A single lysine on a strand of the target, a LysM domain-containing protein, meets both chains of the starting antibody Fv, pairing with an aspartate from each.

Target: MDLIKDLKRVGNKFYHEVKPGETLWTLSKKYGVCIDRLQELNGIKSVSLTGFKYCLIYRYPIVHIVDENDTLKSIAEEYNTTVKELEKLNKDISLIVGSKIIVGY

Starting Fv: VH: EVQLVESGGGVVQPGRSLRLSCAASGFTFSDFAMHWVRQAPGKGPEWVAVIGYDGSYTHSADSVKGRFTISRDNSFNTLYLQMNSLGPEDTAVYYCARNNYMGPFPRGDIILAFWGQGTLVTVSS VL: QSVLTQPPSVSGAPGQRVTISCTGSSSNIGADNYVHWYQQLPGRAPKLLIFDNALTRSGVPDRFSGSKSGTSASLAITGLQTEDEAYYYCQSYDRSSRTVVFGGGTKVTVL

The two are predicted to dock like this:
Amino acid sequence: MDLIKDLKRVGNKFYHEVKPGETLWTLSKKYGVCIDRLQELNGIKSVSLTGFKYCLIYRYPIVHIVDENDTLKSIAEEYNTTVKELEKLNKDISLIVGSKIIVGY
Amino acid sequence: EVQLVESGGGVVQPGRSLRLSCAASGFTFSDFAMHWVRQAPGKGPEWVAVIGYDGSYTHSADSVKGRFTISRDNSFNTLYLQMNSLGPEDTAVYYCARNNYMGPFPRGDIILAFWGQGTLVTVSS
Amino acid sequence: QSVLTQPPSVSGAPGQRVTISCTGSSSNIGADNYVHWYQQLPGRAPKLLIFDNALTRSGVPDRFSGSKSGTSASLAITGLQTEDEAYYYCQSYDRSSRTVVFGGGTKVTVL
Repeated sequence: MDLIKDLKRVGNKFYHEVKPGETLWTLSKKYGVCIDRLQELNGIKSVSLTGFKYCLIYRYPIVHIVDENDTLKSIAEEYNTTVKELEKLNKDISLIVGSKIIVGY
Repeated sequence: EVQLVESGGGVVQPGRSLRLSCAASGFTFSDFAMHWVRQAPGKGPEWVAVIGYDGSYTHSADSVKGRFTISRDNSFNTLYLQMNSLGPEDTAVYYCARNNYMGPFPRGDIILAFWGQGTLVTVSS
Repeated sequence: QSVLTQPPSVSGAPGQRVTISCTGSSSNIGADNYVHWYQQLPGRAPKLLIFDNALTRSGVPDRFSGSKSGTSASLAITGLQTEDEAYYYCQSYDRSSRTVVFGGGTKVTVL
């Protein structure tokens, strides 16, 4: 039942070792992850895994804990991103000290 | 099928400017962050700059900050590097490289899976 | 000076094992950042060999392996072959400078 145990974990990333004949279609069914998400994670637009040894199935988000005097601009600069991207990743951003902000995946 | 082809290198005198181009094909260019990496003769690579997938984010190495500007034109699948105030320390082969993931990548996760062939910039006095 | 430190050269006879160290600091490798390895043949661009510390890219022989511990990483080549003669670079991210950082490179010579 817990398919995560079948994955190779490296840090916050979980990889499937690709077998012959597998596609994003077959892996989407196996792990319950939308094809669009698998495409984003692996940098491909097709469902073909030709030329892939590993397929990234999911990863934990990268999280920033809000510090005193943080602004969205300062957080974006720290993580090499933009305020627009931070707002895209987080539905409602809180700058209360100790709040969690997703800064990337 | 991913292909990156740099152009615009050449021999220039110190203080002059050059604009490098990188033509991309074989992937949806507008989905990916792009990088410039340079390599001086006999040295390891030096990261120069990154631009986010839609062009709204840029960051560059301190050694080139204020002198070099990275940009992109997603309608022509082209990455650029405007290099101003060139000095001898800027002599290198300049590569464009593609990020492995779609979208911007904040930290710890920049994998340069695809590189172009490079274009040589020589700044000679 | 490169931010990541590699030995300038290593050598081995065919069939032997060689290792290449990559030493960083708490602001890069030691900040839980991944390490990637590139192979560069003469006159060619670097080519991604190992990513995320230990994962080999498709088409890379099994004799290549990587590891990371603390502030350091290592690339190992077992069963060394003549076509392995190349420069090898490690790469990570430095949190304090907010830049991608590379090692200075290691030339592998096959005796």

That lysine is Lys13, and its partners are VH Asp109 and VL Asp52. Binder residues always carry VH or VL here, and the rest are the target's. Numbering runs sequentially along each chain. All structures and outcomes come from computer prediction, not measurement. Each variant is built on and compared with the template, the best design so far.

Q: VH Asp31 pairs with Lys45, VH Arg98 grazes Gly43, and VL Asp52 holds Lys13 and Tyr15. How do VH aspartate 31 to serine, VH arginine 98 to serine and VL aspartate 52 to glutamate affect the bound state?

A: It is predicted to be greatly destabilised, and no reliable pose emerges. Serine gives up the charge facing Lys45, and glutamate may be too long beside Lys13, but the effects cannot be separated.

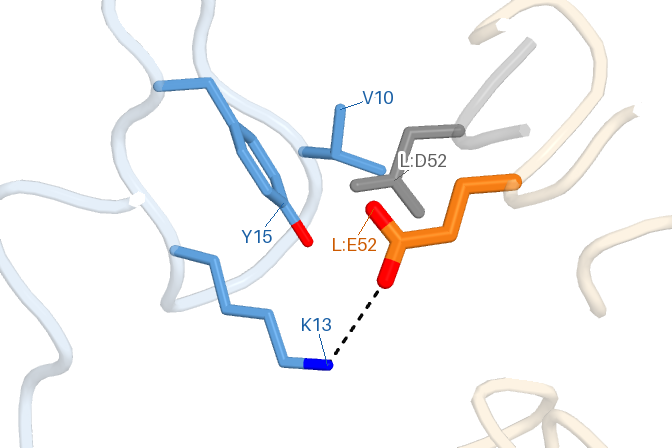
VL aspartate 52 (gray) to glutamate (orange), with target Val10, Lys13 and Tyr15 (blue). The close-ups each come from a single predicted structure, whose polar contacts are dashed; some don't hold up in repeat predictions, and the text doesn't count them.

Q: VH Pro106 brushes Ile62, VL Tyr34 touches Val10, Asn12 and Lys13, and VL Thr56 hydrogen-bonds to Lys53. Do VH proline 106 to tyrosine, VL tyrosine 34 to glutamine and VL threonine 56 to glutamine make the binder stickier?

A: Yes, it is predicted to be stickier, and this becomes the template. VH Tyr106 rests against Ile62 and Tyr79, while VL Gln34 keeps only Val10. VL Gln56 bonds to and lies along Lys53, which also gains VL Asp62 as a partner. Together, these gains may outweigh lost salt bridges to Lys45 and Lys84.

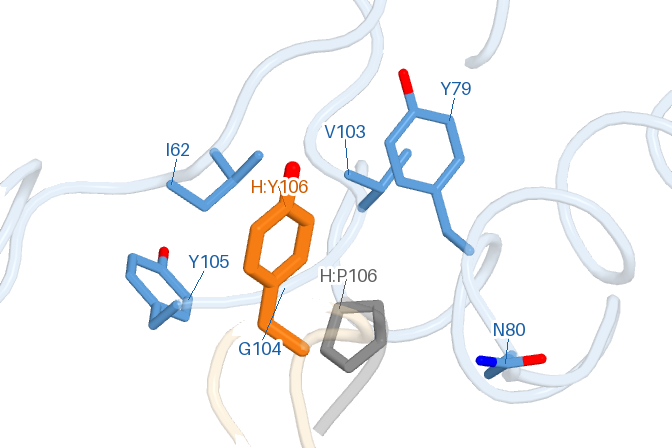
VH proline 106 to tyrosine, with target Ile62, Tyr79 and Asn80.

Q: VH His59 skims Asn80, and VL Gln56 bonds to Lys53. What do VH histidine 59 to tyrosine and VL glutamine 56 to glutamate do to affinity?

A: Predicted affinity falls sharply. VL Glu56 gains a salt bridge to Lys53 and a hydrogen bond to Tyr54, but VH Tyr59 finds no lasting partner and VH Tyr53 loses its bond to Glu85. Disturbance on the VH side may cost more than the charge pair returns.

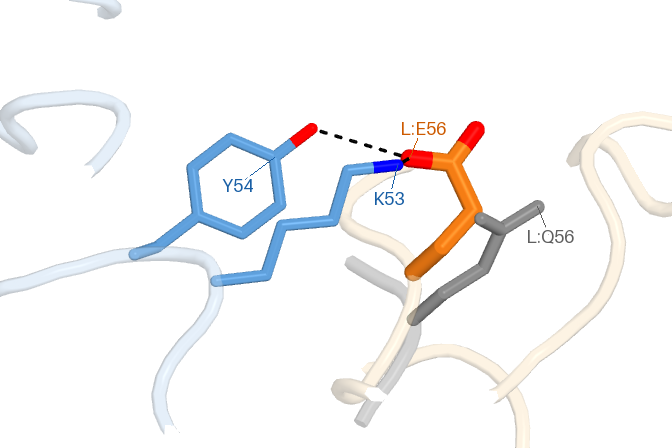
VL glutamine 56 to glutamate, with target Lys53 and Tyr54.

Q: VH Arg107 leans on Tyr79 and Asn80, VL Asp52 pairs with Lys13, and VL Leu55 covers Tyr15 and Tyr54. How does the bound state respond to VH arginine 107 to glycine, VL aspartate 52 to glutamate and VL leucine 55 to arginine?

A: It is strongly destabilised in the prediction, leaving the pose uncertain. Plausibly, VL Arg55 brings unwelcome positive charge to an aromatic patch bordered by lysines, though VL Glu52 is also suspect.

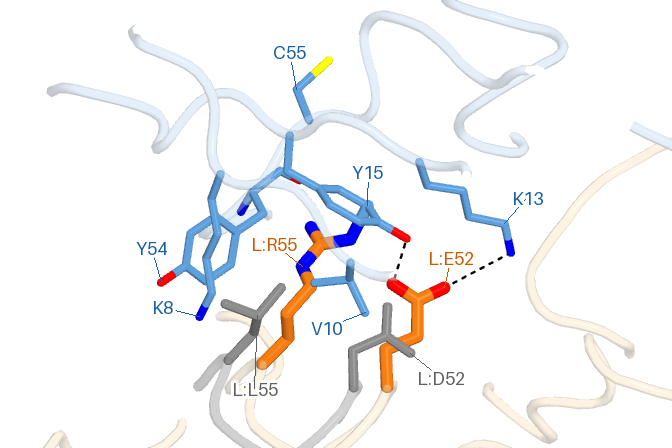
VL leucine 55 to arginine and VL aspartate 52 to glutamate, with target Lys8, Lys13, Tyr15 and Tyr54.

Q: VH Arg98 has no consistent target contact, while VL Phe51 sits against Tyr15 and Tyr54. Is the binder stickier with VH arginine 98 to isoleucine and VL phenylalanine 51 to asparagine?

A: No, it is modelled as far less sticky. VL Asn51 hardly reaches Tyr15, and hydrogen bonds to Glu85 and Asn80 vanish elsewhere. Lost aromatic packing is a likely cause, although VH Ile98, still off the target, could alter its loop's shape.

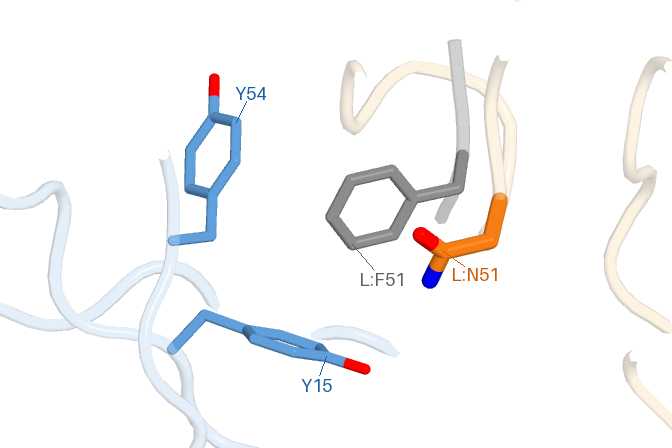
VL phenylalanine 51 to asparagine, with target Tyr15 and Tyr54.

Q: VH Thr28 just reaches Lys45, and VL Asp52 engages Val10, Lys13 and Tyr15. How does affinity change with VH threonine 28 to asparagine and VL aspartate 52 to tyrosine?

A: Computed affinity drops steeply, with no trustworthy pose. A bulky neutral ring cannot form the salt bridge to Lys13, which probably contributes.

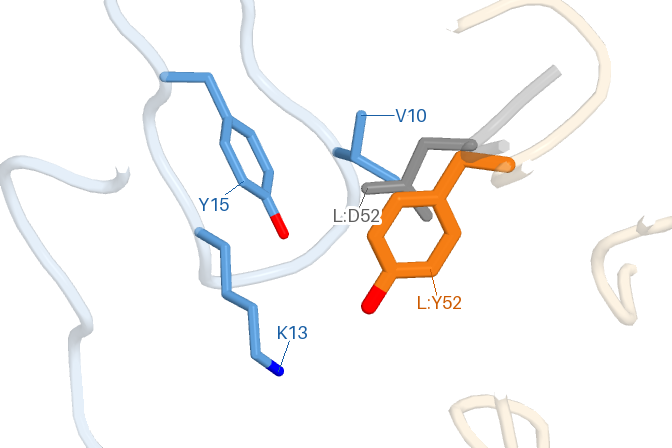
VL aspartate 52 to tyrosine, with target Val10, Lys13 and Tyr15.

Q: VH Tyr53 hydrogen-bonds to Glu85 and Lys88, VH Arg107 contacts Tyr79 and Asn80, and VL Arg98 touches Glu77. What happens to the bound state with VH tyrosine 53 to glycine, VH arginine 107 to glycine and VL arginine 98 to tyrosine?

A: The modelled bound state is destabilised. VL Tyr98 settles on Glu78, VH Gly107 only grazes its neighbours, and VH Gly53 loses touch with the target. The missing bonds to Glu85 and Lys88 are a plausible reason.

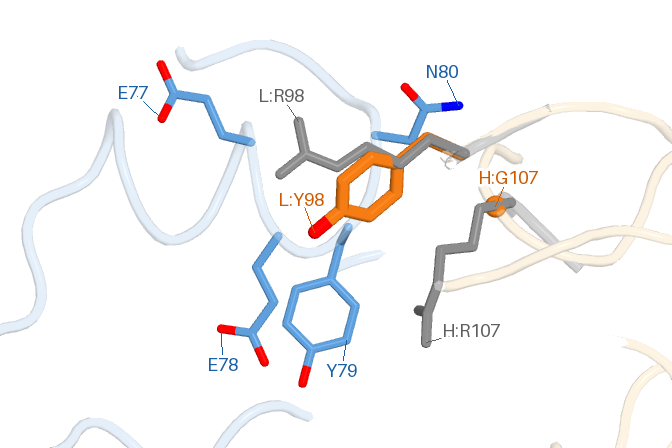
VL arginine 98 to tyrosine and VH arginine 107 to glycine, with target Glu77, Glu78, Tyr79 and Asn80.

Q: VH Phe105 meets Asn80, VH Tyr106 meets Ile62 and Tyr79, and VH Asp109 pairs with Lys13. Do VH phenylalanine 105 to leucine, VH tyrosine 106 to serine and VH aspartate 109 to glutamate add stickiness?

A: No, the variant is predicted to be about equally sticky, so the template stays. VH Leu105 and VH Glu109 keep the same partners, while VH Ser106 bonds to the backbone of target Tyr105, perhaps offsetting the lost packing.

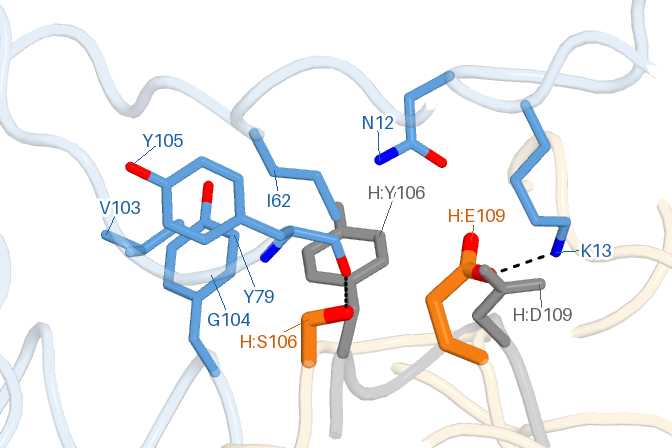
VH tyrosine 106 to serine and VH aspartate 109 to glutamate, with target Lys13, Ile62, Tyr79 and Tyr105.

Q: VH Pro104 rests on Glu85, and VH Arg107 on Tyr79 and Asn80. What is the effect on affinity of VH proline 104 to tyrosine and VH arginine 107 to glycine?

A: Predicted affinity increases, making this the new template. VH Tyr104 lies against Leu89 and target Tyr105, and its backbone bonds to Thr81. VH Gly107 makes little contact, but VH Phe105 now reaches Ile62, Tyr79 and Gly104. Glycine's flexibility may help seat the rings, though the same replacement appears in poorer variants too.

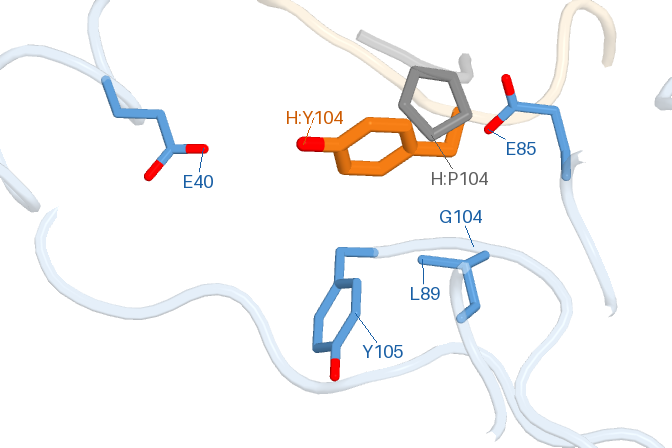
VH proline 104 to tyrosine, with target Glu85, Leu89 and Tyr105.

Q: VH Tyr101 nestles against Tyr15, Asn42 and Leu56, and VL Asp52 holds Lys13 and Tyr15. How do VH tyrosine 101 to phenylalanine and VL aspartate 52 to tyrosine affect the bound state?

A: It is computed to be heavily destabilised, and the binder cannot be placed with confidence. Losing the charge beside Lys13 is again a likely factor, while the missing VH hydroxyl's share is unknown.

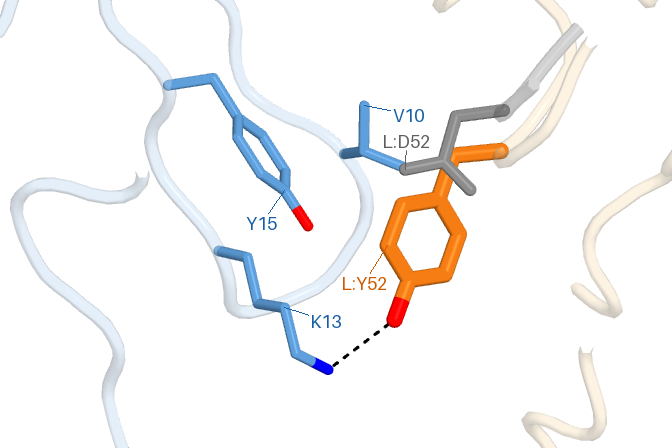
VL aspartate 52 to tyrosine, beside target Val10, Lys13 and Tyr15.

Q: VH Tyr57 spans Asn80, Thr81 and Thr82, and VL Leu55 covers Tyr15 and Tyr54. Do VH tyrosine 57 to tryptophan and VL leucine 55 to methionine make a stickier binder?

A: No, it is expected to be less sticky. VH Trp57 loses Thr81, while VL Met55 keeps both tyrosines and adds Lys8. With contacts also gained elsewhere, the interface offers no clear explanation.

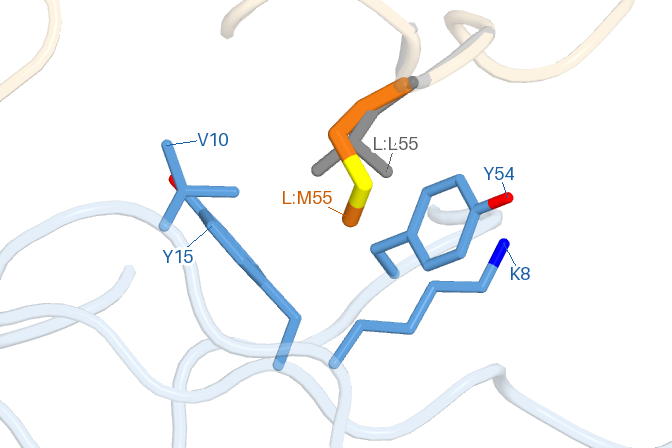
VL leucine 55 to methionine, with target Lys8, Tyr15 and Tyr54.

Q: VL Phe51 and VL Leu55 both press on Tyr15 and Tyr54. Where does affinity go with VL phenylalanine 51 to tryptophan and VL leucine 55 to glutamine?

A: Predicted affinity decreases greatly, without a dependable pose. A larger ring and a polar amide may fit this hydrophobic patch poorly.

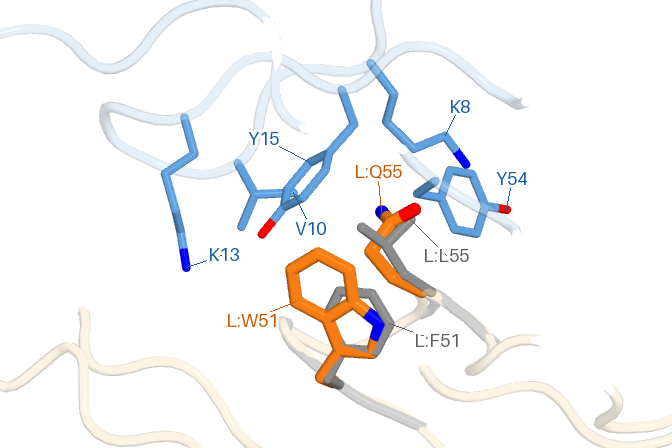
VL leucine 55 to glutamine and VL phenylalanine 51 to tryptophan, laid onto the template's pose, with target Tyr15 and Tyr54.

Q: VH Tyr57 lies along Asn80 to Thr82, and VL Gln56 bonds to Lys53. How does the bound state fare with VH tyrosine 57 to tryptophan and VL glutamine 56 to asparagine?

A: It is predicted to be destabilised. VH Trp57 again misses Thr81, and VL Asn56 seems too short to keep the Lys53 bond. Either could be responsible.

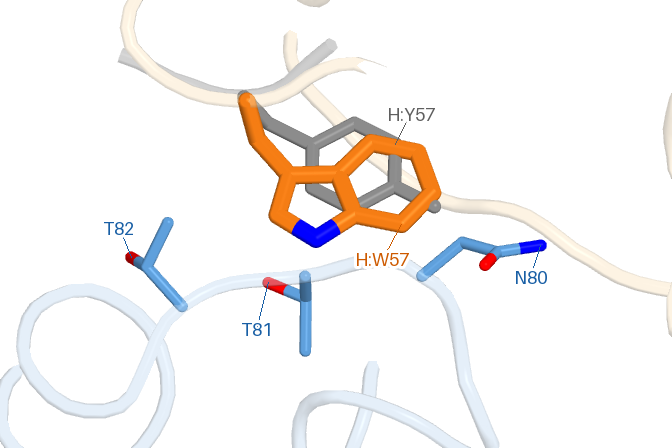
VH tyrosine 57 to tryptophan, with target Asn80, Thr81 and Thr82.

Q: VH Met102 touches Glu40, VL Ser58 sits on Gly51 and Phe52, and VL Arg98 skims Glu77 and Asn80. Is the binder stickier after VH methionine 102 to arginine, VL serine 58 to lysine and VL arginine 98 to serine?

A: No, it is modelled as less sticky. VH Arg102 adds Gly43, VL Lys58 adds Lys53, and VL Ser98 stays marginal. Repulsion between those lysines may contribute, as may contacts lost elsewhere with Lys88 and Ile62.

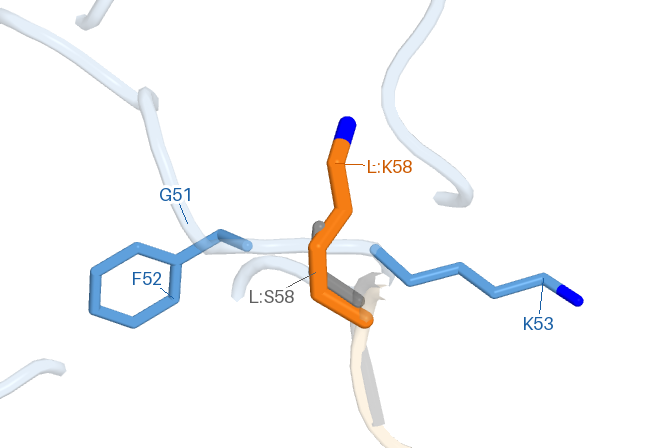
VL serine 58 to lysine, with target Gly51, Phe52 and Lys53.

Q: VH Tyr53 bonds to Glu85 and Lys88, and VL Leu55 contacts Tyr15 and Tyr54. What do VH tyrosine 53 to phenylalanine and VL leucine 55 to isoleucine mean for affinity?

A: Computed affinity falls a long way. VL Ile55 retains both tyrosines and adds Lys8, but VH Phe53 merely brushes Glu85, and VH Phe105 leaves Ile62 and Tyr79. This suggests the hydroxyl matters, without clearing isoleucine.

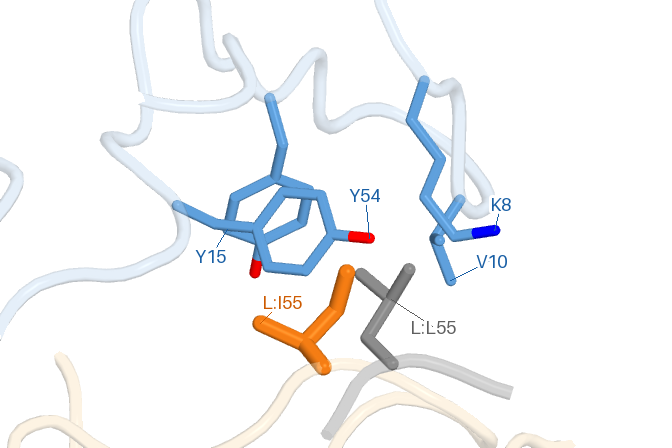
VL leucine 55 to isoleucine, with target Lys8, Tyr15 and Tyr54.

The best predicted design carries VH Tyr104, VH Tyr106, VH Gly107, VL Gln34 and VL Gln56, and its interface is confidently modelled.

Final Fv: VH: EVQLVESGGGVVQPGRSLRLSCAASGFTFSDFAMHWVRQAPGKGPEWVAVIGYDGSYTHSADSVKGRFTISRDNSFNTLYLQMNSLGPEDTAVYYCARNNYMGYFYGGDIILAFWGQGTLVTVSS VL: QSVLTQPPSVSGAPGQRVTISCTGSSSNIGADNQVHWYQQLPGRAPKLLIFDNALQRSGVPDRFSGSKSGTSASLAITGLQTEDEAYYYCQSYDRSSRTVVFGGGTKVTVL

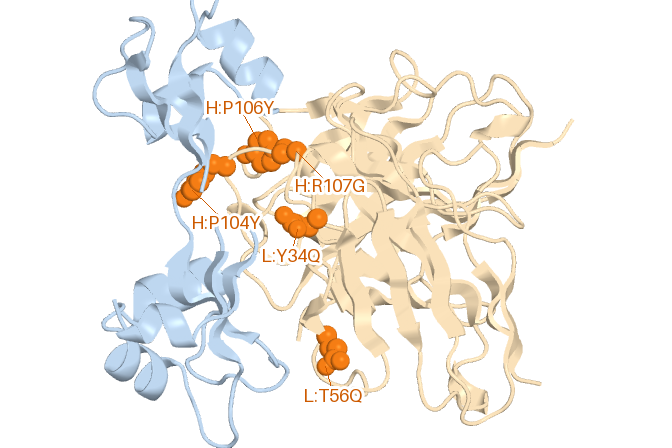
The whole final complex, target pale blue and binder pale orange, with side chains that differ from the start as orange spheres.

The predictions favor acidic partners for Lys13: aspartate at VL 52, and aspartate or glutamate at VH 109. They favor VL Phe51 and VL Leu55 over Tyr15 and Tyr54, a glutamine at VL 56 to reach Lys53, and tyrosines at VH 53, for Glu85 and Lys88, and VH 57, for Asn80 to Thr82. Rings at VH 104 and VH 105, alongside VH Gly107, appear to suit the surface formed by Ile62, Tyr79, Leu89 and target Tyr105.

Because the replacements come in groups, the cautions are inferences too: avoid lengthening or neutralising VL Asp52, putting polar or charged side chains at VL 51 or VL 55, and removing the hydroxyl of VH Tyr53.